# Nanobody side chains at the surface of a DNA primase

The target was a DNA primase from Actinomycetaceae, or possibly one domain of it. Primases make the short primers from which DNA synthesis begins.

Target sequence: MRNSLRWVCWKPVRRNGRWTKMPIQTDGRVASSTNPATWAGWDEVKGFRRRGWVLGEGIGCIDLDDCLGGRRLAGWAKEIINNHRDKAVLVEVSPSGTGIHIFLPMPGGKGHVIREGGKNIEIYPPDSGRYICVTGKALRC

Starting binder, a 115-residue nanobody: QLQLVESGGGLVQAGGSMRLSCAASRNIGDMVTGWHRQAPGKQRELVAKIWDDGTYYADSVKGRFTISRDNTKNTVYLQMNSLKVEDTAVYYCAAYDYDDDKFYWGQGTQVTVSS

Residues are numbered sequentially along each chain, not by an antibody scheme. All structures and binding changes were predicted by computation, and none was checked by measurement.

The site centred on two target loops, T26 to R29 and G47 to R49. Around them lay the helical residues D43, E44 and K46 and the strand residues K11, P12, I24 and R50. Each mutant was built on the running best, initially the starting binder, and compared with it.

## CDR3 and CDR2 across the loops and helix

The mutant with Y98F and D101N seemed, by prediction, to have lower affinity than the running best. In the binder's CDR3, Y98 had rested against target R49, while D101 had touched target P12 and formed a salt bridge with R50. The swaps removed a hydroxyl and a negative charge. Either loss could have mattered, but the mutant could not be placed reliably, so its contacts were unknown.

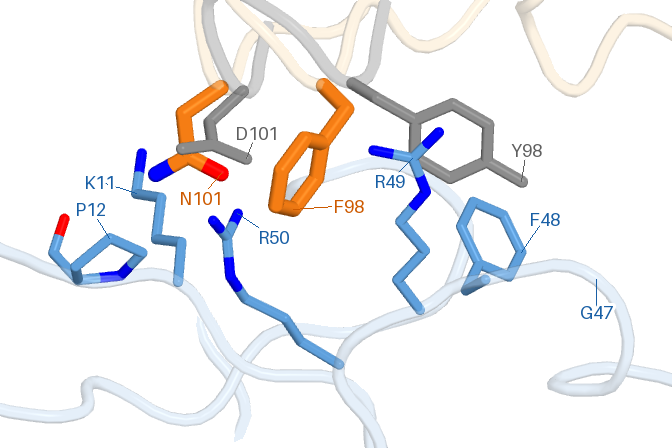
Y98F and D101N overlaid on the earlier pose, with old side chains gray, new ones orange, and target K11, P12 and G47 to R50 blue. The close-ups each come from a single predicted structure, whose polar contacts are dashed; a bond that most other predictions lack is treated as absent in the text.

Following Y56D, the modelled complex showed impaired binding. The binder's Y56, in CDR2, had lain against D43 and E44 on the target helix. No dependable pose emerged for the aspartate, but trading a broad ring for a carboxylate beside two acids probably cost packing and added repulsion.

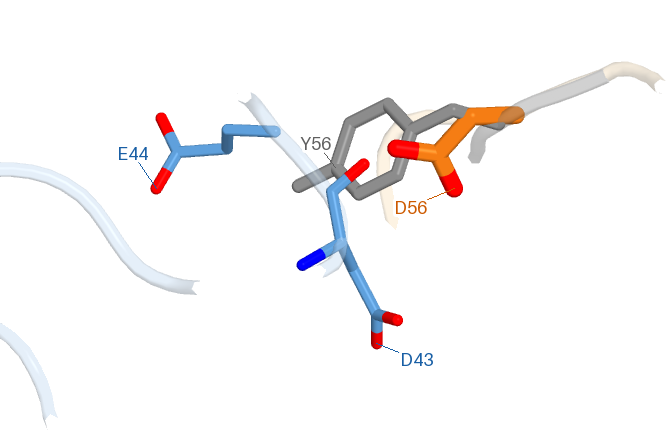
Y56D beside target D43 and E44.

Predicted binding after K49W and F103K was worse than that of the running best. The binder's K49, in CDR2, had hydrogen-bonded to the backbone of target E44 and K46 and leaned on F48. Its F103, in CDR3, had spanned target T26, D27, G28 and F48. Tryptophan cannot reproduce lysine's flexible, charged tip, and lysine lacks a flat face, so with no trustworthy pose both swaps remained suspects.

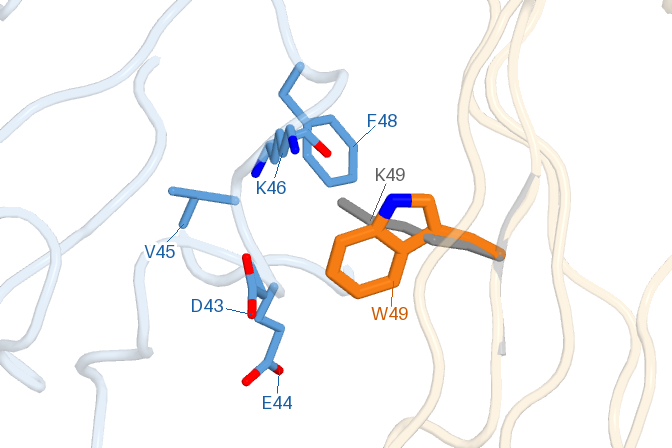
K49W overlaid on the earlier pose, near target D43 to K46 and F48.

For F103Q alone, the computation gave weaker binding. The binder's phenylalanine had touched both target loops at once. The glutamine's position was uncertain, but a polar amide would plausibly fill that space less well than a ring.

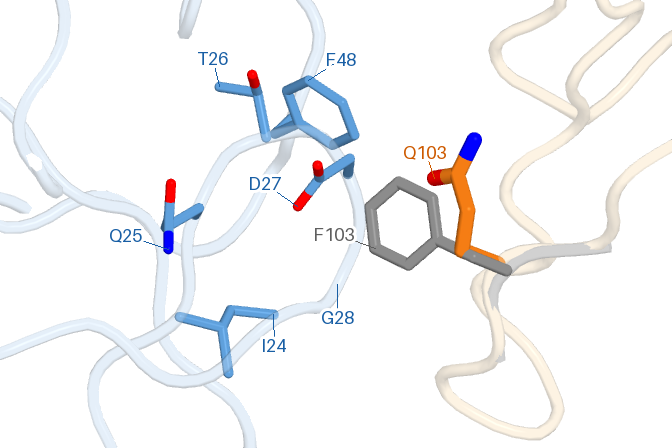
F103Q overlaid on the earlier pose, near target I24 to G28 and F48.

For K49V with D101T, binding was expected to fall. Valine cannot make the side-chain hydrogen bonds that binder K49 had offered the target backbone, and threonine cannot replace D101's salt bridge to target R50. Two polar anchors were presumably lost together, though the new contacts were unresolved. The starting binder remained the running best.

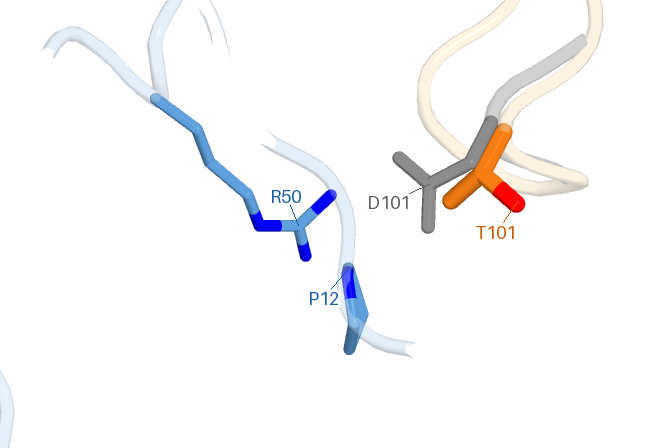
D101T overlaid on the earlier pose, near target P12 and R50.

The mutant carrying Y56R and Y98M appeared to have lower predicted affinity than the running best. It gave up the binder rings that had covered target D43, E44 and R49. Arginine might look a natural partner for the two acids, but no reliable pose supported that pairing, and its effect could not be separated from the methionine's.

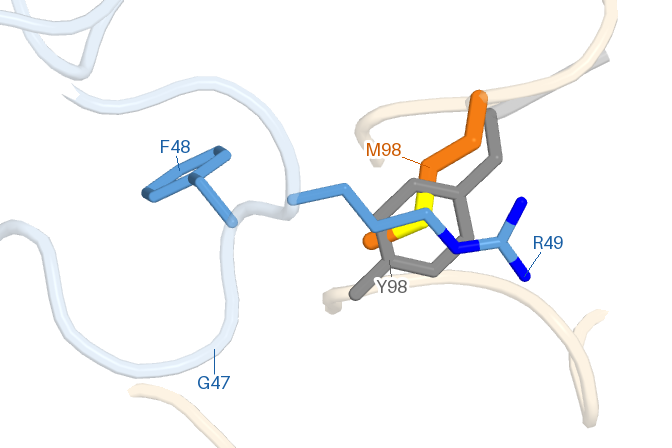
Y98M overlaid on the earlier pose, near target G47, F48 and R49.

## Along the target from G47 to R50

Following V32Q and D52E, the complex showed greatly improved predicted binding, and this mutant became the running best. In the binder's CDR1, V32 had simply touched target F48. Glutamine kept that contact, added packing against G47 and hydrogen-bonded to its backbone. Binder position 52, in CDR2, made no steady target contact with either acid, and binder K49 lost its contact with F48.

Glycine leaves its backbone accessible, so a longer side chain ending in an amide is an attractive explanation. The swaps arrived together, however, and an indirect contribution from E52 could not be excluded.

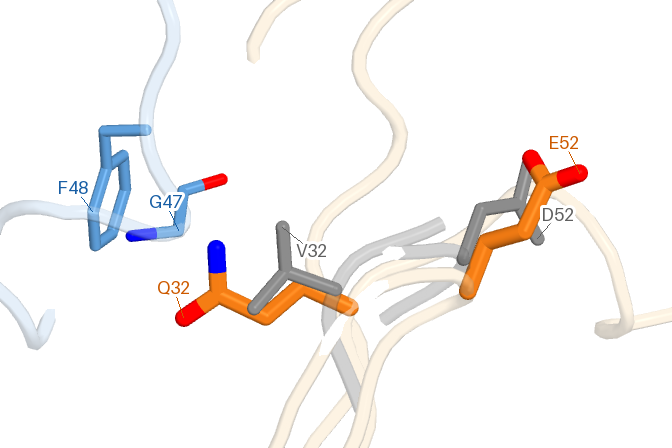
V32Q and D52E, shown with target G47 and F48.

Binding after D101N alone was predicted to be far worse than that of the new running best. The binder's aspartate had formed a salt bridge with target R50, whereas asparagine made only a hydrogen bond to it. Since the two side chains are almost the same size, the charge was probably what counted.

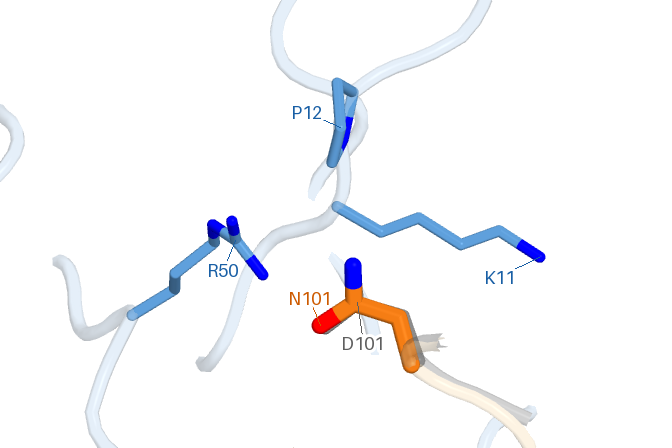
D101N beside target K11, P12 and R50.

## The aromatic contacts and their neighbours

Computed binding for Q32V with W51Y was much weaker. Returning to valine removed the binder amide that had bonded to target G47, while tyrosine shrank the CDR2 ring that had covered target K46 and G47. Both swaps may have loosened the hold on the same short stretch, although the mutant's placement was too uncertain to tell.

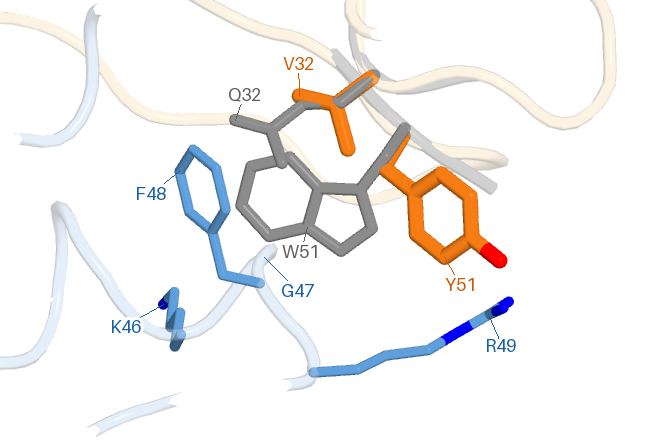
W51Y and Q32V overlaid on the earlier pose, near target K46 to R49.

For Q32V with F103W, the model expected binding to fall steeply. The binder again lost its glutamine at target G47, and the bulkier indole may have fitted poorly where F103 had met the two target loops. With two swaps and no credible pose, crowding remained a guess.

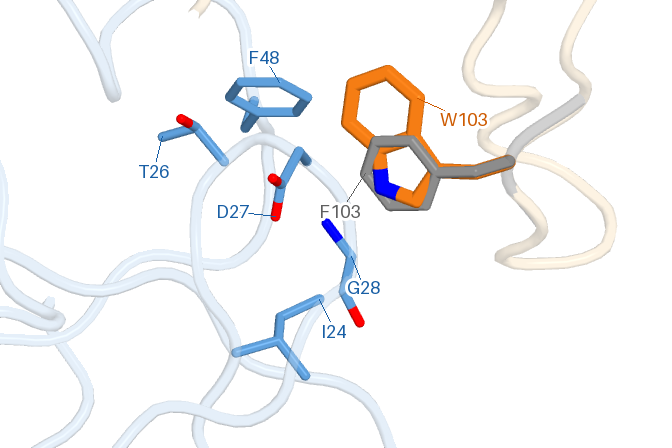
F103W beside target I24, T26 to G28 and F48.

With Q32V and F103L, modelled affinity seemed far lower than that of the running best. Leucine kept binder position 103 hydrophobic but lacked the ring that had lain against target T26 to G28 and F48. Its own contacts could not be established, and the loss of Q32 might have explained much of the drop.

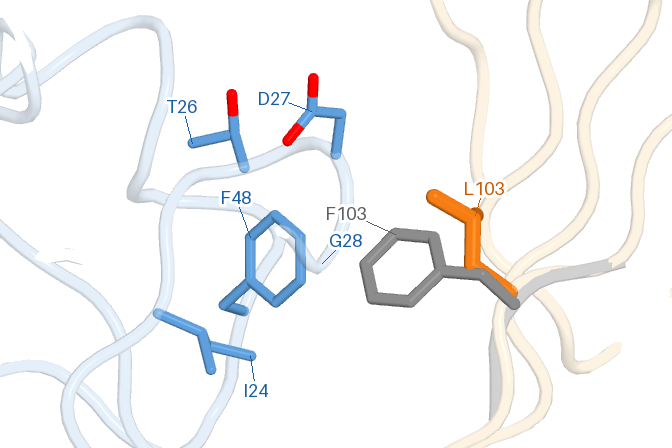
F103L overlaid on the earlier pose, near target I24, T26 to G28 and F48.

Following Y98F and F103H, the complex showed severely impaired predicted binding. In the running best, binder Y98 both touched target R49 and hydrogen-bonded to the G47 backbone, a bond that phenylalanine's side chain cannot make. Histidine offered a smaller, more polar ring where F103 had bridged the loops. Either change could have hurt, and no firm pose distinguished them.

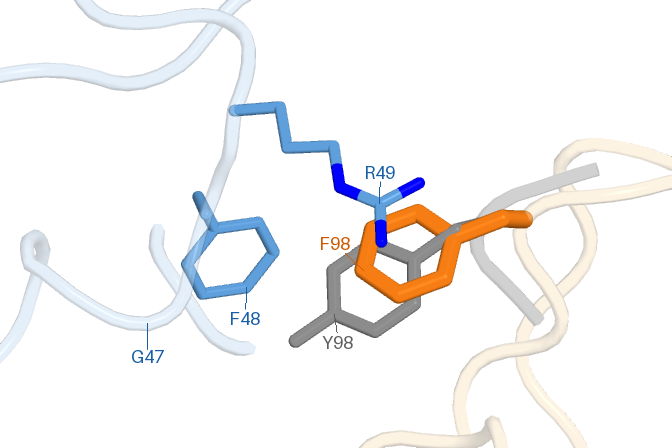
Y98F overlaid on the earlier pose, near target G47, F48 and R49.

Predicted binding after D101Y was far worse than that of the running best. The binder's new tyrosine lay against target K11, P12 and R50 and hydrogen-bonded to R50, but the salt bridge was gone. As with asparagine, a neutral side chain apparently could not stand in for an acid at this basic patch, even while touching more of it.

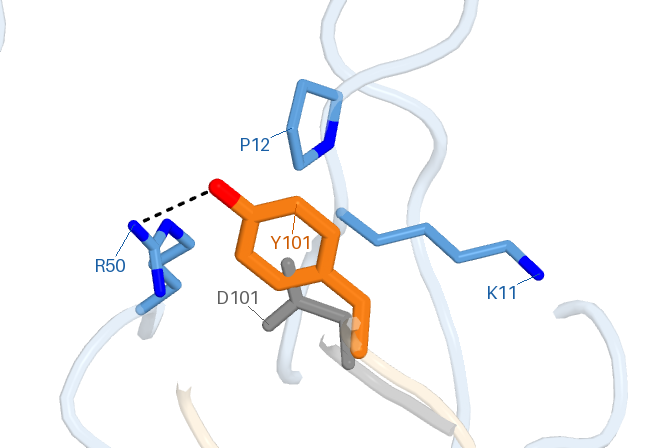
D101Y beside target K11, P12 and R50.

The calculation for Y96L with F103E gave much weaker binding. Both CDR3 rings of the binder had pressed against target F48, and F103 had also contacted D27. The new arrangement was undetermined, but F48 lost two aromatic partners, and the glutamate may have been repelled by D27.

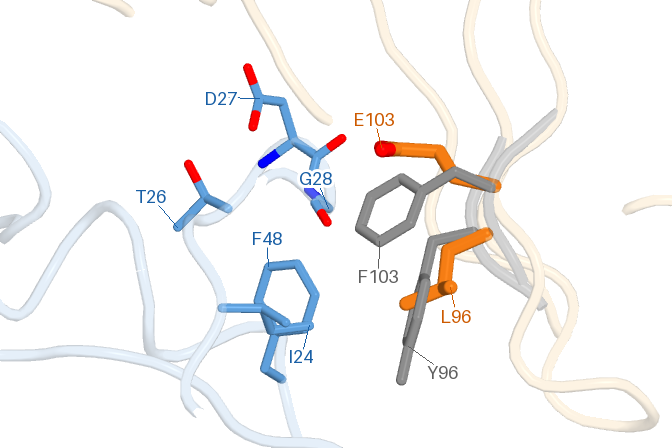
F103E and Y96L overlaid on the earlier pose, near target I24, T26 to G28 and F48.

For W51S with Y56P, binding was expected to drop sharply. These binder rings had together covered target D43, E44, K46 and G47. Serine offers little packing surface, and proline could also have distorted CDR2, though there was no reliable structure against which to check either idea.

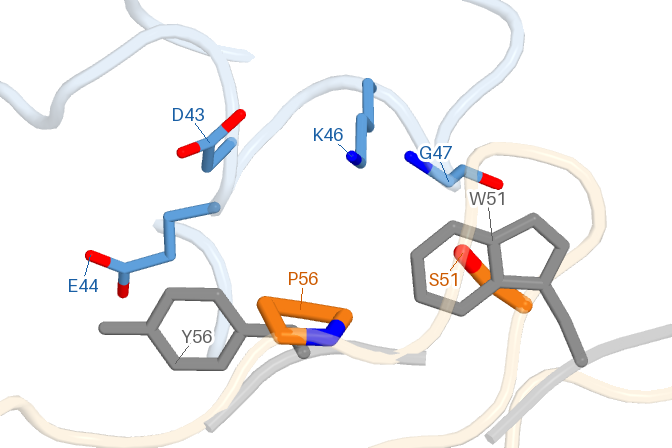
W51S and Y56P overlaid on the earlier pose, near target D43, E44, K46 and G47.

## The edge of CDR3

The K102E mutant appeared to have higher predicted affinity than the running best, and replaced it. Neither lysine nor glutamate at this binder position made a steady target contact, so the contacts did not explain the gain. The charge reversal might have suited the basic patch that neighbouring D101 engaged, or altered the conformation of CDR3.

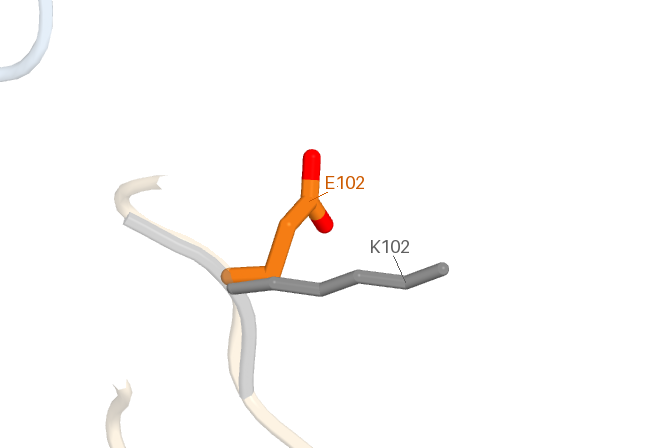
K102E, with no target residue close enough to be drawn.

## What this target wants from a binder

The best design overall carried V32Q, D52E and K102E. It was predicted to bind far better than the start, with moderate confidence in its modelled interface.

Final sequence: QLQLVESGGGLVQAGGSMRLSCAASRNIGDMQTGWHRQAPGKQRELVAKIWEDGTYYADSVKGRFTISRDNTKNTVYLQMNSLKVEDTAVYYCAAYDYDDDEFYWGQGTQVTVSS

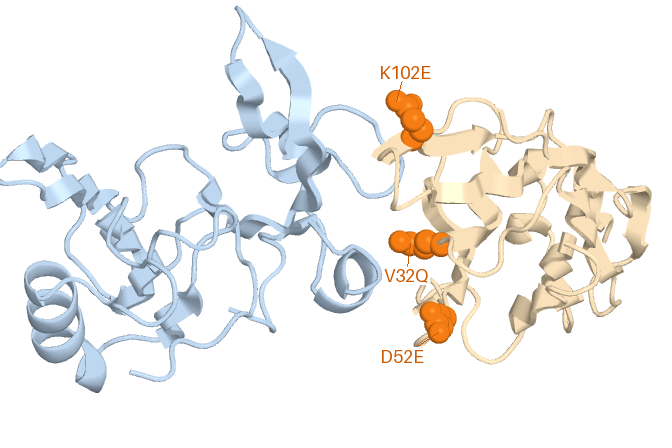
The whole final complex, with the target pale blue, the binder pale orange and side chains that differ from the start as orange spheres.

The predictions favored a binder that surrounded target G47 and F48 with rings and well-placed hydrogen bonds. Binder Q32 and Y98 bonded to the G47 backbone, W51 covered K46 and G47, Y96 met F48, and F103 linked F48 to the other target loop. Along the target helix, binder Y56 lay over D43 and E44, and K49 bonded to the E44 backbone. The binder's framework added L46 against target E44, and H36 and W105 against D27, though these were never varied.

Single swaps gave the clearest preferences on the binder: a negative charge at 101 opposite target R50, tyrosine over aspartate at 56, phenylalanine over glutamine at 103, and glutamate over lysine at 102. Support for Q32, E52, K49, W51, Y96 and Y98 came only from paired swaps. On the whole, the predictions favored keeping the aromatic contacts, avoiding acids opposite target D43 and E44, and retaining the salt bridge to R50 even where a neutral residue would touch more of the target.